# Reading the interface between a minibinder and a START-like protein

The target is a START-like domain-containing protein from Bacteroidota, possibly a single domain of it: MLKHFEFNTKLFFLRHYTLLKTVIMASISTSRTKLELEYALRSSPNILYQYISNPSGLQNWFADHVGVKNGENYKFKWDDGTEMDALLVKAVTSKYVRFKIVDAVDTDEFLEFRIQQDAITLDIDLIITEFVNSGDEESAASIWDAAVDSLRFTIGA

The starting design is a 67-residue minibinder with two helices: MTEFERFAEAMARNLRQLDRIVRHGEDEHRRAGRPPSPELRRAARELRRFTRAFEAAVAEYRRRRAQ

Computed backbone of the complex, before any changes:
Amino acid sequence: MLKHFEFNTKLFFLRHYTLLKTVIMASISTSRTKLELEYALRSSPNILYQYISNPSGLQNWFADHVGVKNGENYKFKWDDGTEMDALLVKAVTSKYVRFKIVDAVDTDEFLEFRIQQDAITLDIDLIITEFVNSGDEESAASIWDAAVDSLRFTIGA
Amino acid sequence: MTEFERFAEAMARNLRQLDRIVRHGEDEHRRAGRPPSPELRRAARELRRFTRAFEAAVAEYRRRRAQ
């Protein structure tokens, strides 16, 4: 009775641990590449800046929950339980914001939202720069496409 | 300490190591400014489910041993 429980329990978890470890190790081993995406938007630099430069604006389209501490220490959360800590390192009103991703990794990777306006046509582009695992560029772009569609809806497409 | 208890301690240590690996991967995505990949999210969910099931099994072992 207890010996059967011990044996069956050990066997089950040892077998499944091996499978689990294989899945985890496969999910993390990749190289990094820069991804730069450009989106045409019907907006103004001042309005669009409100959606990239503060917690409530970003919470409308980029993340499910956004908090900030000391005006610069951002925490982004998604409903699936994922989180991201970021340091706002530069903000230029109606032009761009840049975040350095904060955690135990020493890299020059960043997340940037940049607003460009054509001087003649006044067309607005939102330029998103991030770093992704090589091979994930199309799936990352699809995720950004969905987020920017939400942004378009919010700003009065 | 019983043989099962030695197994359980070793498994707990292994699960903490996997948790550090998954958290590191999640941190890399945070650095990149986007949500983790579907694969990494699944890996994190499976680790949490496995860990909860394991803790329940240890609790059941203790209940049976006390009988």

The binder lies along a largely hydrophobic helical stretch of the target, from L2 to I28, and its connecting loop reaches the target's D136. All structures and binding outcomes here come from computation, and none has been measured. Replacements are always in the binder, and each candidate is compared with the parent sequence, the best design up to that point.

## Along the target's N-terminal helical face

Problem: F4 rests on target E6, T9 and K10, and F50 on target F13, H16, Y17 and L20. Would F4Q with F50W be expected to raise or lower binding?

Solution: Lower it sharply, most likely. No reliable bound structure emerges, so there are no contacts to read. Glutamine may offer too little nonpolar surface, or tryptophan too much bulk.

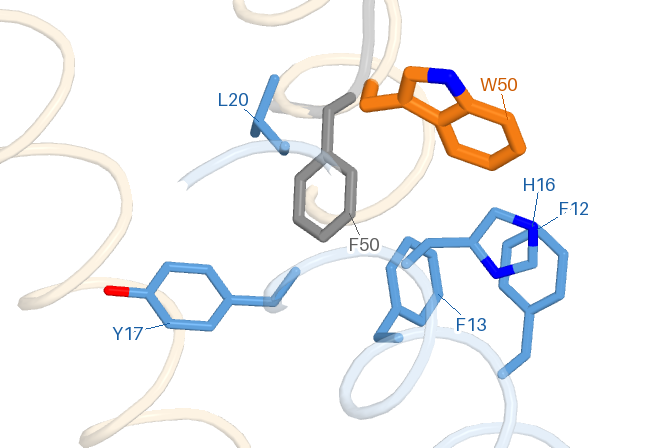
F50W overlaid on the parent's pose by target F13, H16, Y17 and L20, with the old side chain gray, the new one orange and the target blue. The close-ups each come from a single predicted structure, whose polar contacts are dashed; only those that persist from model to model count as bonds in the text.

Problem: D27 has no steady partner, while F54 lies against target F13. Is predicted binding weaker or stronger with D27E and F54Y?

Solution: Weaker. E27 finds no partner, Y54 still meets F13, and binder R34 loses its salt bridge to target D136. The added hydroxyl may suit this nonpolar spot poorly, but the cause is unclear.

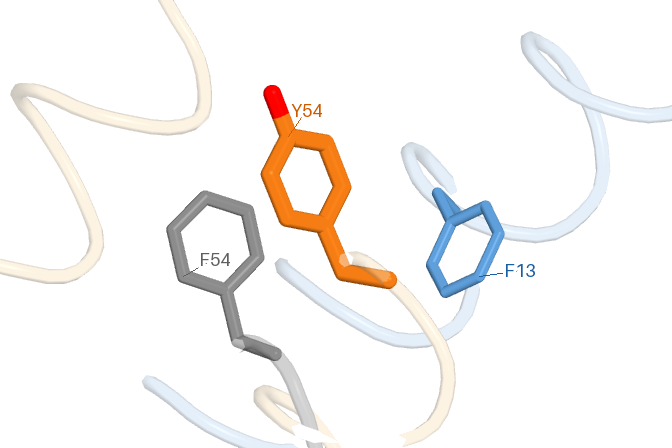
F54Y beside target F13.

Problem: F4 covers target E6, T9 and K10, and loop residue P35 makes no lasting contact. Would F4M with P35M be predicted to mature affinity?

Solution: No, predicted affinity erodes. M4 keeps the same partners and M35 reaches target F62 and M84, but the binder shifts. Its R34 leaves target D136 and approaches the like-charged target R32, probably an unfavorable exchange.

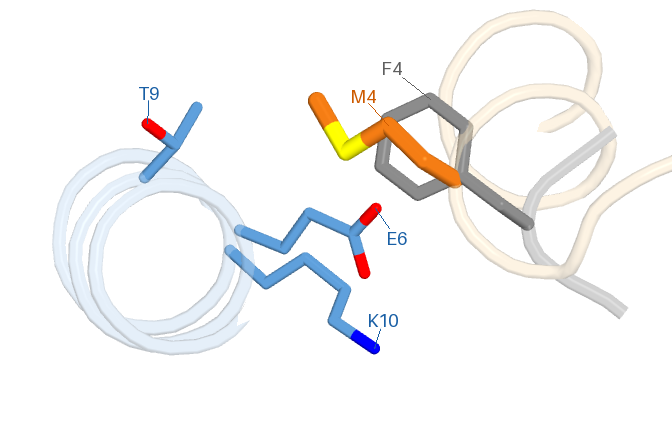
F4M with target E6, T9 and K10.

Problem: F7 sits on target K10 and L14, L40 grazes target S27 and I28, and F50 fills the patch around target Y17. Is the F7Y, L40S, F50D candidate a predicted downgrade?

Solution: Yes, a large one. In a shifted pose, Y7 hydrogen-bonds to the K10 backbone but leaves L14, and S40 only brushes S27. D50 hydrogen-bonds to H16 but abandons F13 and Y17. The polar bonds probably cannot repay the lost hydrophobic packing.

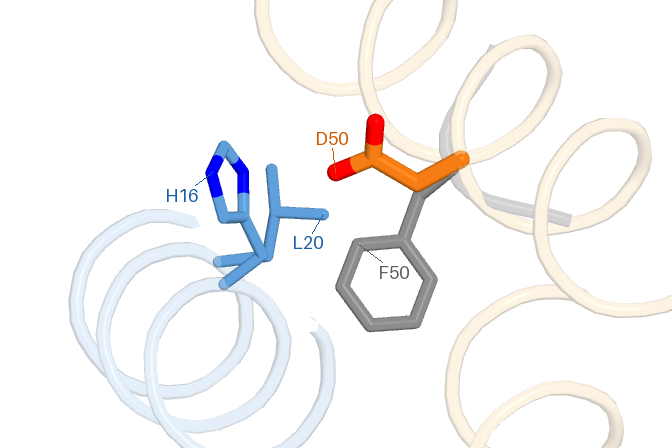
F50D with target H16 and L20, the old binder overlaid on the new pose.

Problem: L18 contacts target Y17, L20, K21 and I24, while H29 has no regular partner. Should L18M with H29D raise or lower predicted binding?

Solution: Neither; it would likely stay about level, and the parent sequence is retained. The pose shifts, M18 keeps all those partners except L20, and D29 skims target S31 and R32. Binder L47 picks up L20, perhaps compensating.

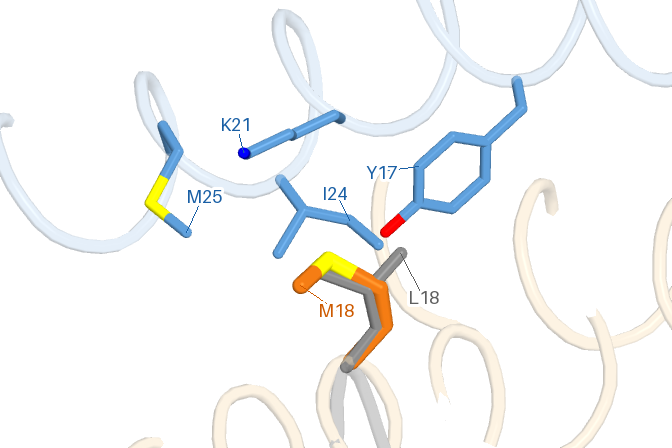
L18M with target Y17, K21, I24 and M25, the old binder overlaid on the new pose.

## The far half of the binder's first helix

Problem: Neither D27 nor A32 holds a steady contact with the target. Weaker or stronger in the model: the binder with D27S and A32F?

Solution: Stronger, and this becomes the parent sequence. F32 settles on target D136, S139, A140 and I143, while binder S27 and R30 hydrogen-bond to the backbone of target E83 and G81, respectively. The ring plausibly buries unused surface, and serine may approach the acidic E83 more easily than aspartate.

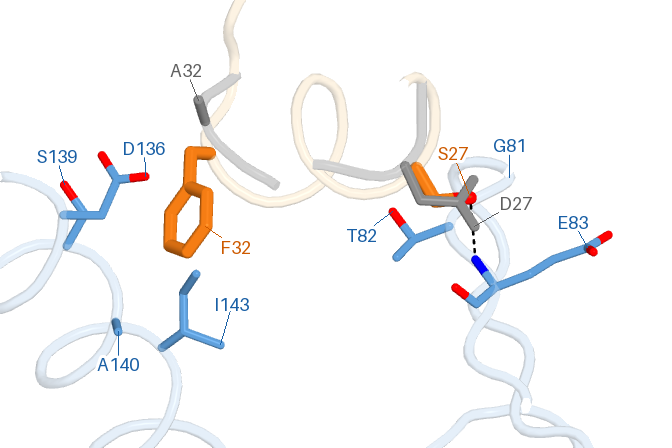
A32F and D27S with target G81, E83, D136, S139, A140 and I143, the old binder overlaid on the new pose.

Problem: I21 touches target I28, E28 pairs with target R32, and Y61 covers target L2, F5 and E6. Would I21L, E28G and Y61E together mature affinity in the model?

Solution: No, modelled affinity falls. The pose shifts and L21 meets target V105. G28 loses the salt bridge, and E61 keeps only F5, adding a hydrogen bond to its backbone. Lost charge pairing and aromatic coverage could both contribute.

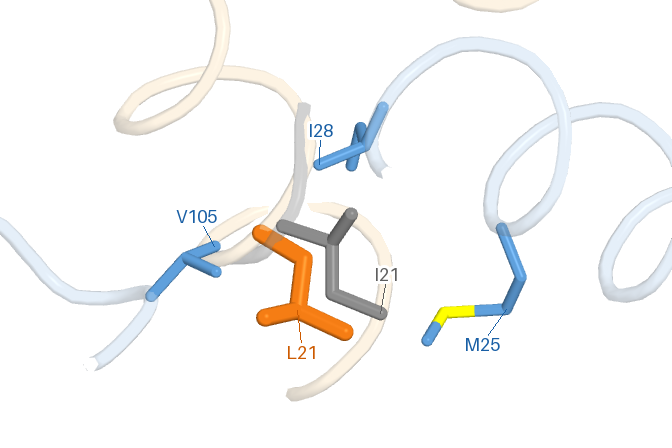
I21L with target M25, I28 and V105, the old binder overlaid on the new pose.

Problem: R23 pairs with target E83 while sitting near target K75, and F32 covers the patch around target I143. Should R23S with F32K be considered a predicted downgrade?

Solution: Yes, a downgrade. S23 has no steady partner, K32 merely skims the patch, and binder S27 loses its hydrogen bond. A flexible, charged chain probably substitutes poorly for the ring, though the lost salt bridge may matter too.

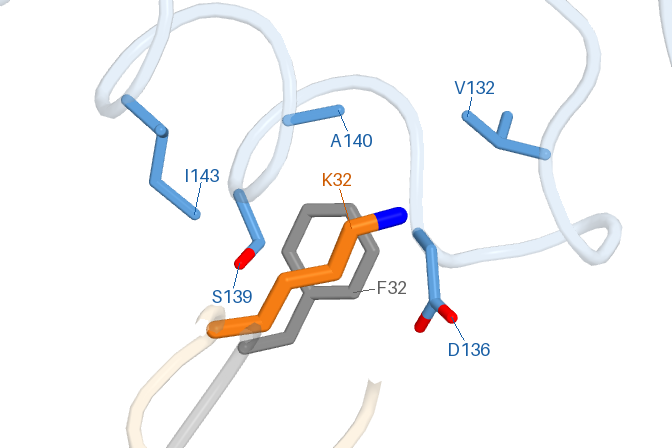
F32K with target V132, D136, S139, A140 and I143.

Problem: Q17 has no lasting contact, and F32 lies on target D136, S139, A140 and I143. Would Q17S with F32N be expected to raise or lower binding?

Solution: Lower it, most likely. S17 remains unengaged, N32 only grazes D136 and I143, and binder R30 lets go of target G81. As with lysine, a polar side chain seems unable to cover this patch.

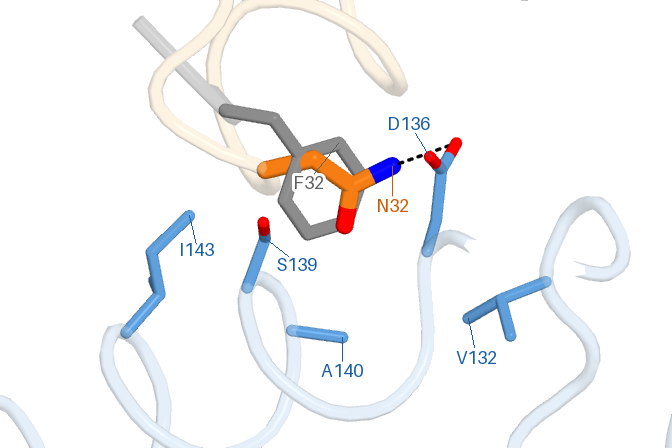
F32N with target V132, D136, S139, A140 and I143.

Problem: Q17 is unengaged, I21 meets target I28, and L47 meets target L20 and I24. Is computed binding weaker or stronger with Q17E, I21V and L47V?

Solution: Weaker. E17 finds no partner, V21 meets target A104 instead, and V47 keeps only I24. The shorter side chains may loosen packing, and valine also favors helices less than leucine does.

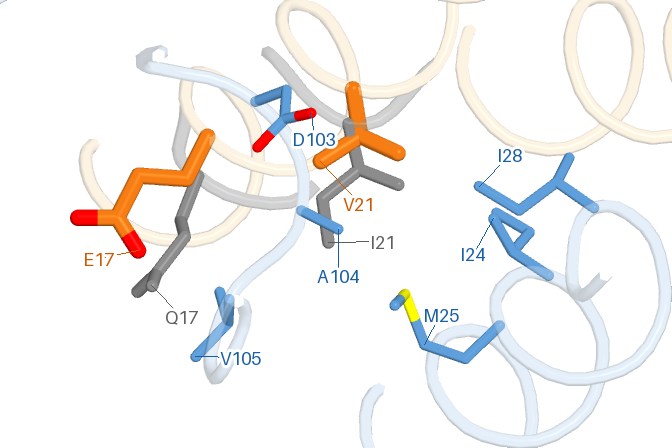
I21V and Q17E with target I24, M25, I28, D103, A104 and V105.

Problem: L18 rests on target Y17, L20 and I24, R31 pairs with target E130, and L40 brushes target S27. Is L18Y with R31N and L40F expected to mature affinity?

Solution: No, it is expected to erode it. Y18 trades L20 for target K21, and F40 presses on that serine. N31 touches target W78 and hydrogen-bonds to target T82, but the salt bridge is gone. That loss, or crowding by the rings, may be responsible.

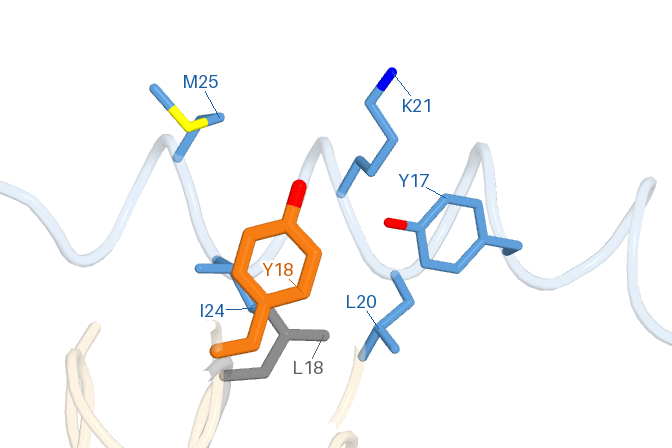
L18Y with target Y17, L20, K21, I24 and M25.

Problem: H24 lies against target D103, and E28 pairs with target R32. Is the H24K, E28W candidate a downgrade in the model?

Solution: Yes, predicted binding drops. K24 only skims D103 despite its opposite charge, and W28 just reaches target T82. Losing the pairing with R32 is again a plausible cause.

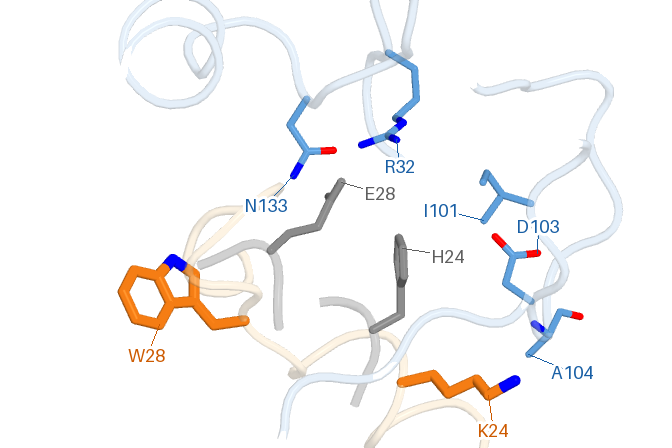
H24K and E28W with target R32, I101, D103, A104 and N133.

## Charged contacts and the flanking helical surfaces

Problem: R31 pairs with target E130, E39 touches target S27, and A53 touches target F13. Would R31L, E39R and A53P be expected to raise or lower binding?

Solution: Lower it, most likely. L31 lies on target W78 and M84 without the salt bridge, while R39 and P53 keep their positions' partners. Besides the lost charge pair, proline may strain the second helix.

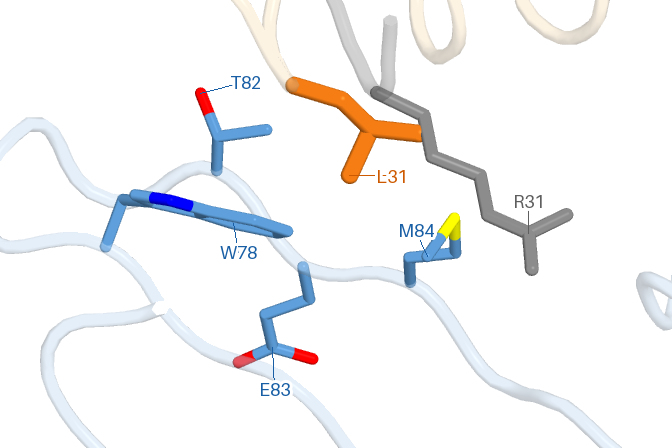
R31L with target W78, T82, E83 and M84, the old binder overlaid on the new pose.

Problem: E3 pairs with target K10, F7 sits on target K10 and L14, and R34 pairs with target D136. Weaker or stronger, as predicted: E3Q with F7L and R34W?

Solution: Much weaker, with no dependable pose to inspect. Two salt-bridging charges and a ring disappear together, so the blame cannot be divided.

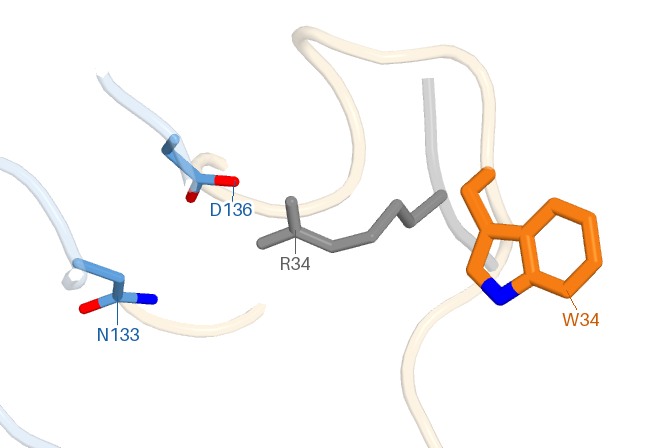
R34W overlaid on the parent's pose near target N133 and D136.

Problem: E28 pairs with target R32, and E60 rests on target F5. Would E28R with E60N count as affinity-maturing in the model?

Solution: No, computed affinity declines. N60 keeps F5. R28 gains a salt bridge to target E109 but puts positive charge beside R32. All three candidates that remove E28 fare worse, suggesting that an acid suits this position.

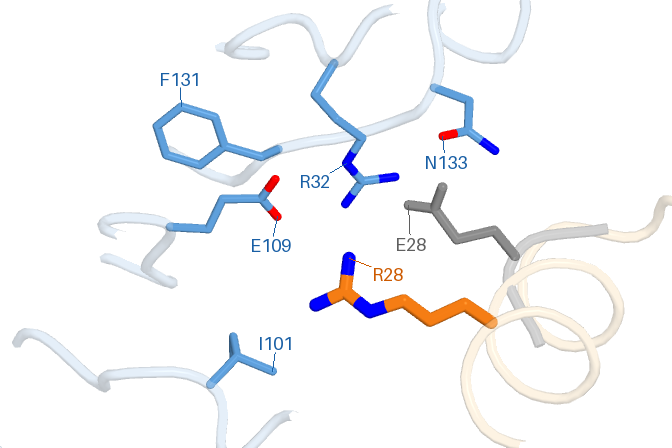
E28R with target R32, E109 and their neighbors.

Problem: F7 contacts target K10 and L14, while L15 grazes target L20. Should F7L with L15Y be considered a predicted downgrade?

Solution: Yes, a severe one, and the bound arrangement cannot be placed with confidence. Both F7L candidates share this fate, which casts suspicion on losing the ring, although neither tests it alone.

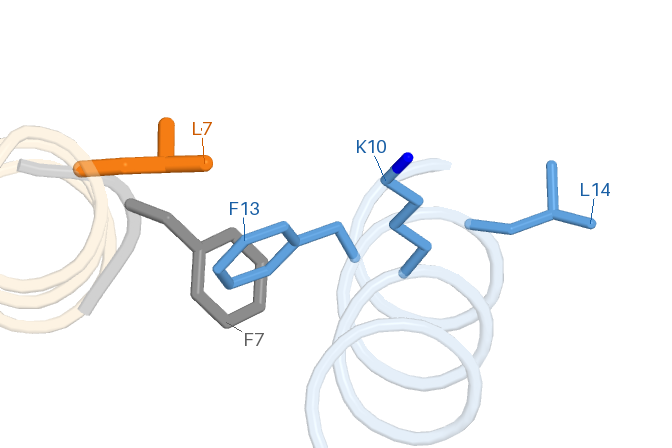
F7L with target K10, F13 and L14.

Problem: I21 touches target I28, and R65 brushes target L2. Would I21K with R65K be expected to raise or lower binding?

Solution: Raise it, most likely, and both replacements enter the parent sequence. Binder K21 lies along target M25 and hydrogen-bonds to the backbone of target A104, while binder R20 gains a salt bridge to target D103. K65 still only brushes L2. Lysine may help by combining a nonpolar stem with a hydrogen-bonding tip, which leucine and valine lack.

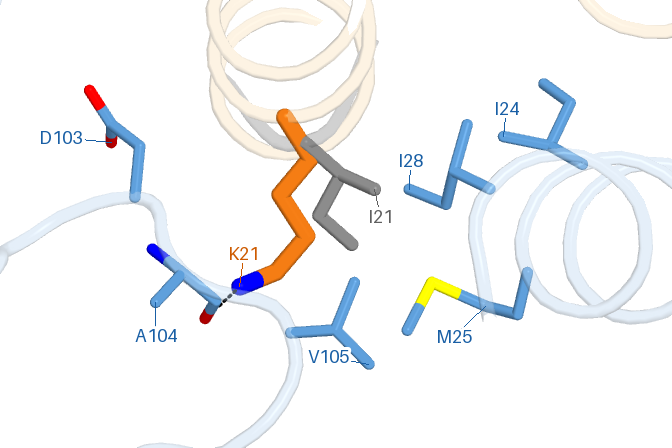
I21K with target M25, I28, D103, A104 and their neighbors.

Problem: G25 and R49 have no steady partners, and E46 skims target L20 and V23. Is modelled binding weaker or stronger with G25A, E46L and R49D?

Solution: Stronger, and all three are kept. A25 now meets target I28, L46 still only skims its neighbors, and D49 stays unengaged. Alanine may fill a small gap and steady the helix, but the contacts explain the gain only partly.

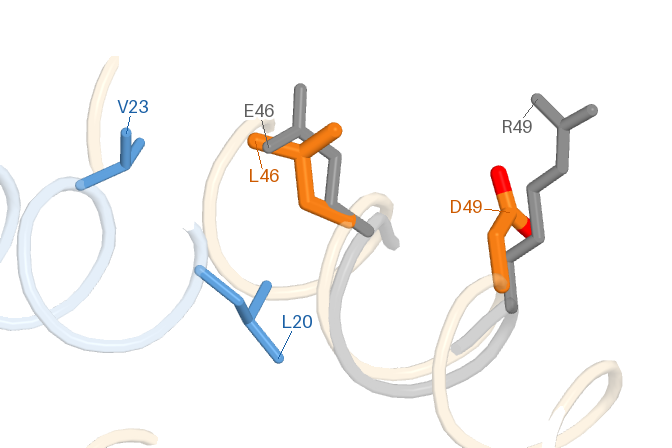
E46L and R49D with target L20 and V23 shown.

## The assembled interface

This last candidate is the best overall, predicted to bind far better than the start and with a confidently modelled interface. It carries I21K, G25A, D27S, A32F, E46L, R49D and R65K: MTEFERFAEAMARNLRQLDRKVRHAESEHRRFGRPPSPELRRAARLLRDFTRAFEAAVAEYRRRKAQ

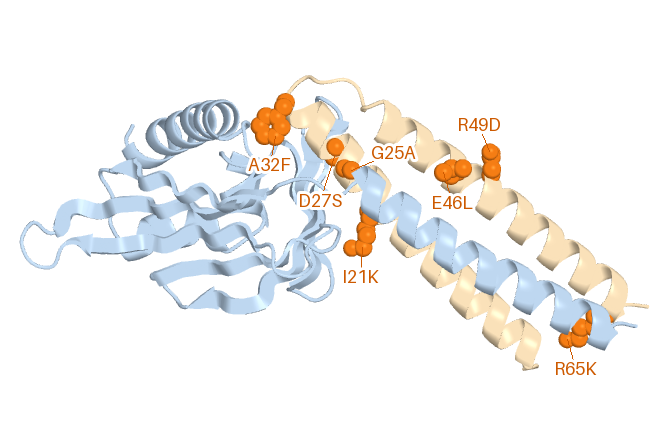
The final complex, with the target pale blue, the binder pale orange and the changed side chains as orange spheres.

The predictions favor broad hydrophobic coverage of the target's helical face, from binder F4, F7, F50, F54 and Y61, with leucine or methionine at 18. They also favor phenylalanine at 32 against target A140 and I143, and a small side chain at 25 beside target I28.

Around these patches, the favored designs pair binder E3, R20, E28, R31 and R34 with target K10, D103, R32, E130 and D136, respectively. Binder K21, S27 and R30 supply hydrogen bonds to the target's backbone.

Because every candidate combines replacements, each single-position preference remains an inference. With that caution, the predictions argue against replacing F7 or F50, putting polar residues at 32, giving up salt bridges for nonpolar contacts, and placing positive charge beside the target's R32.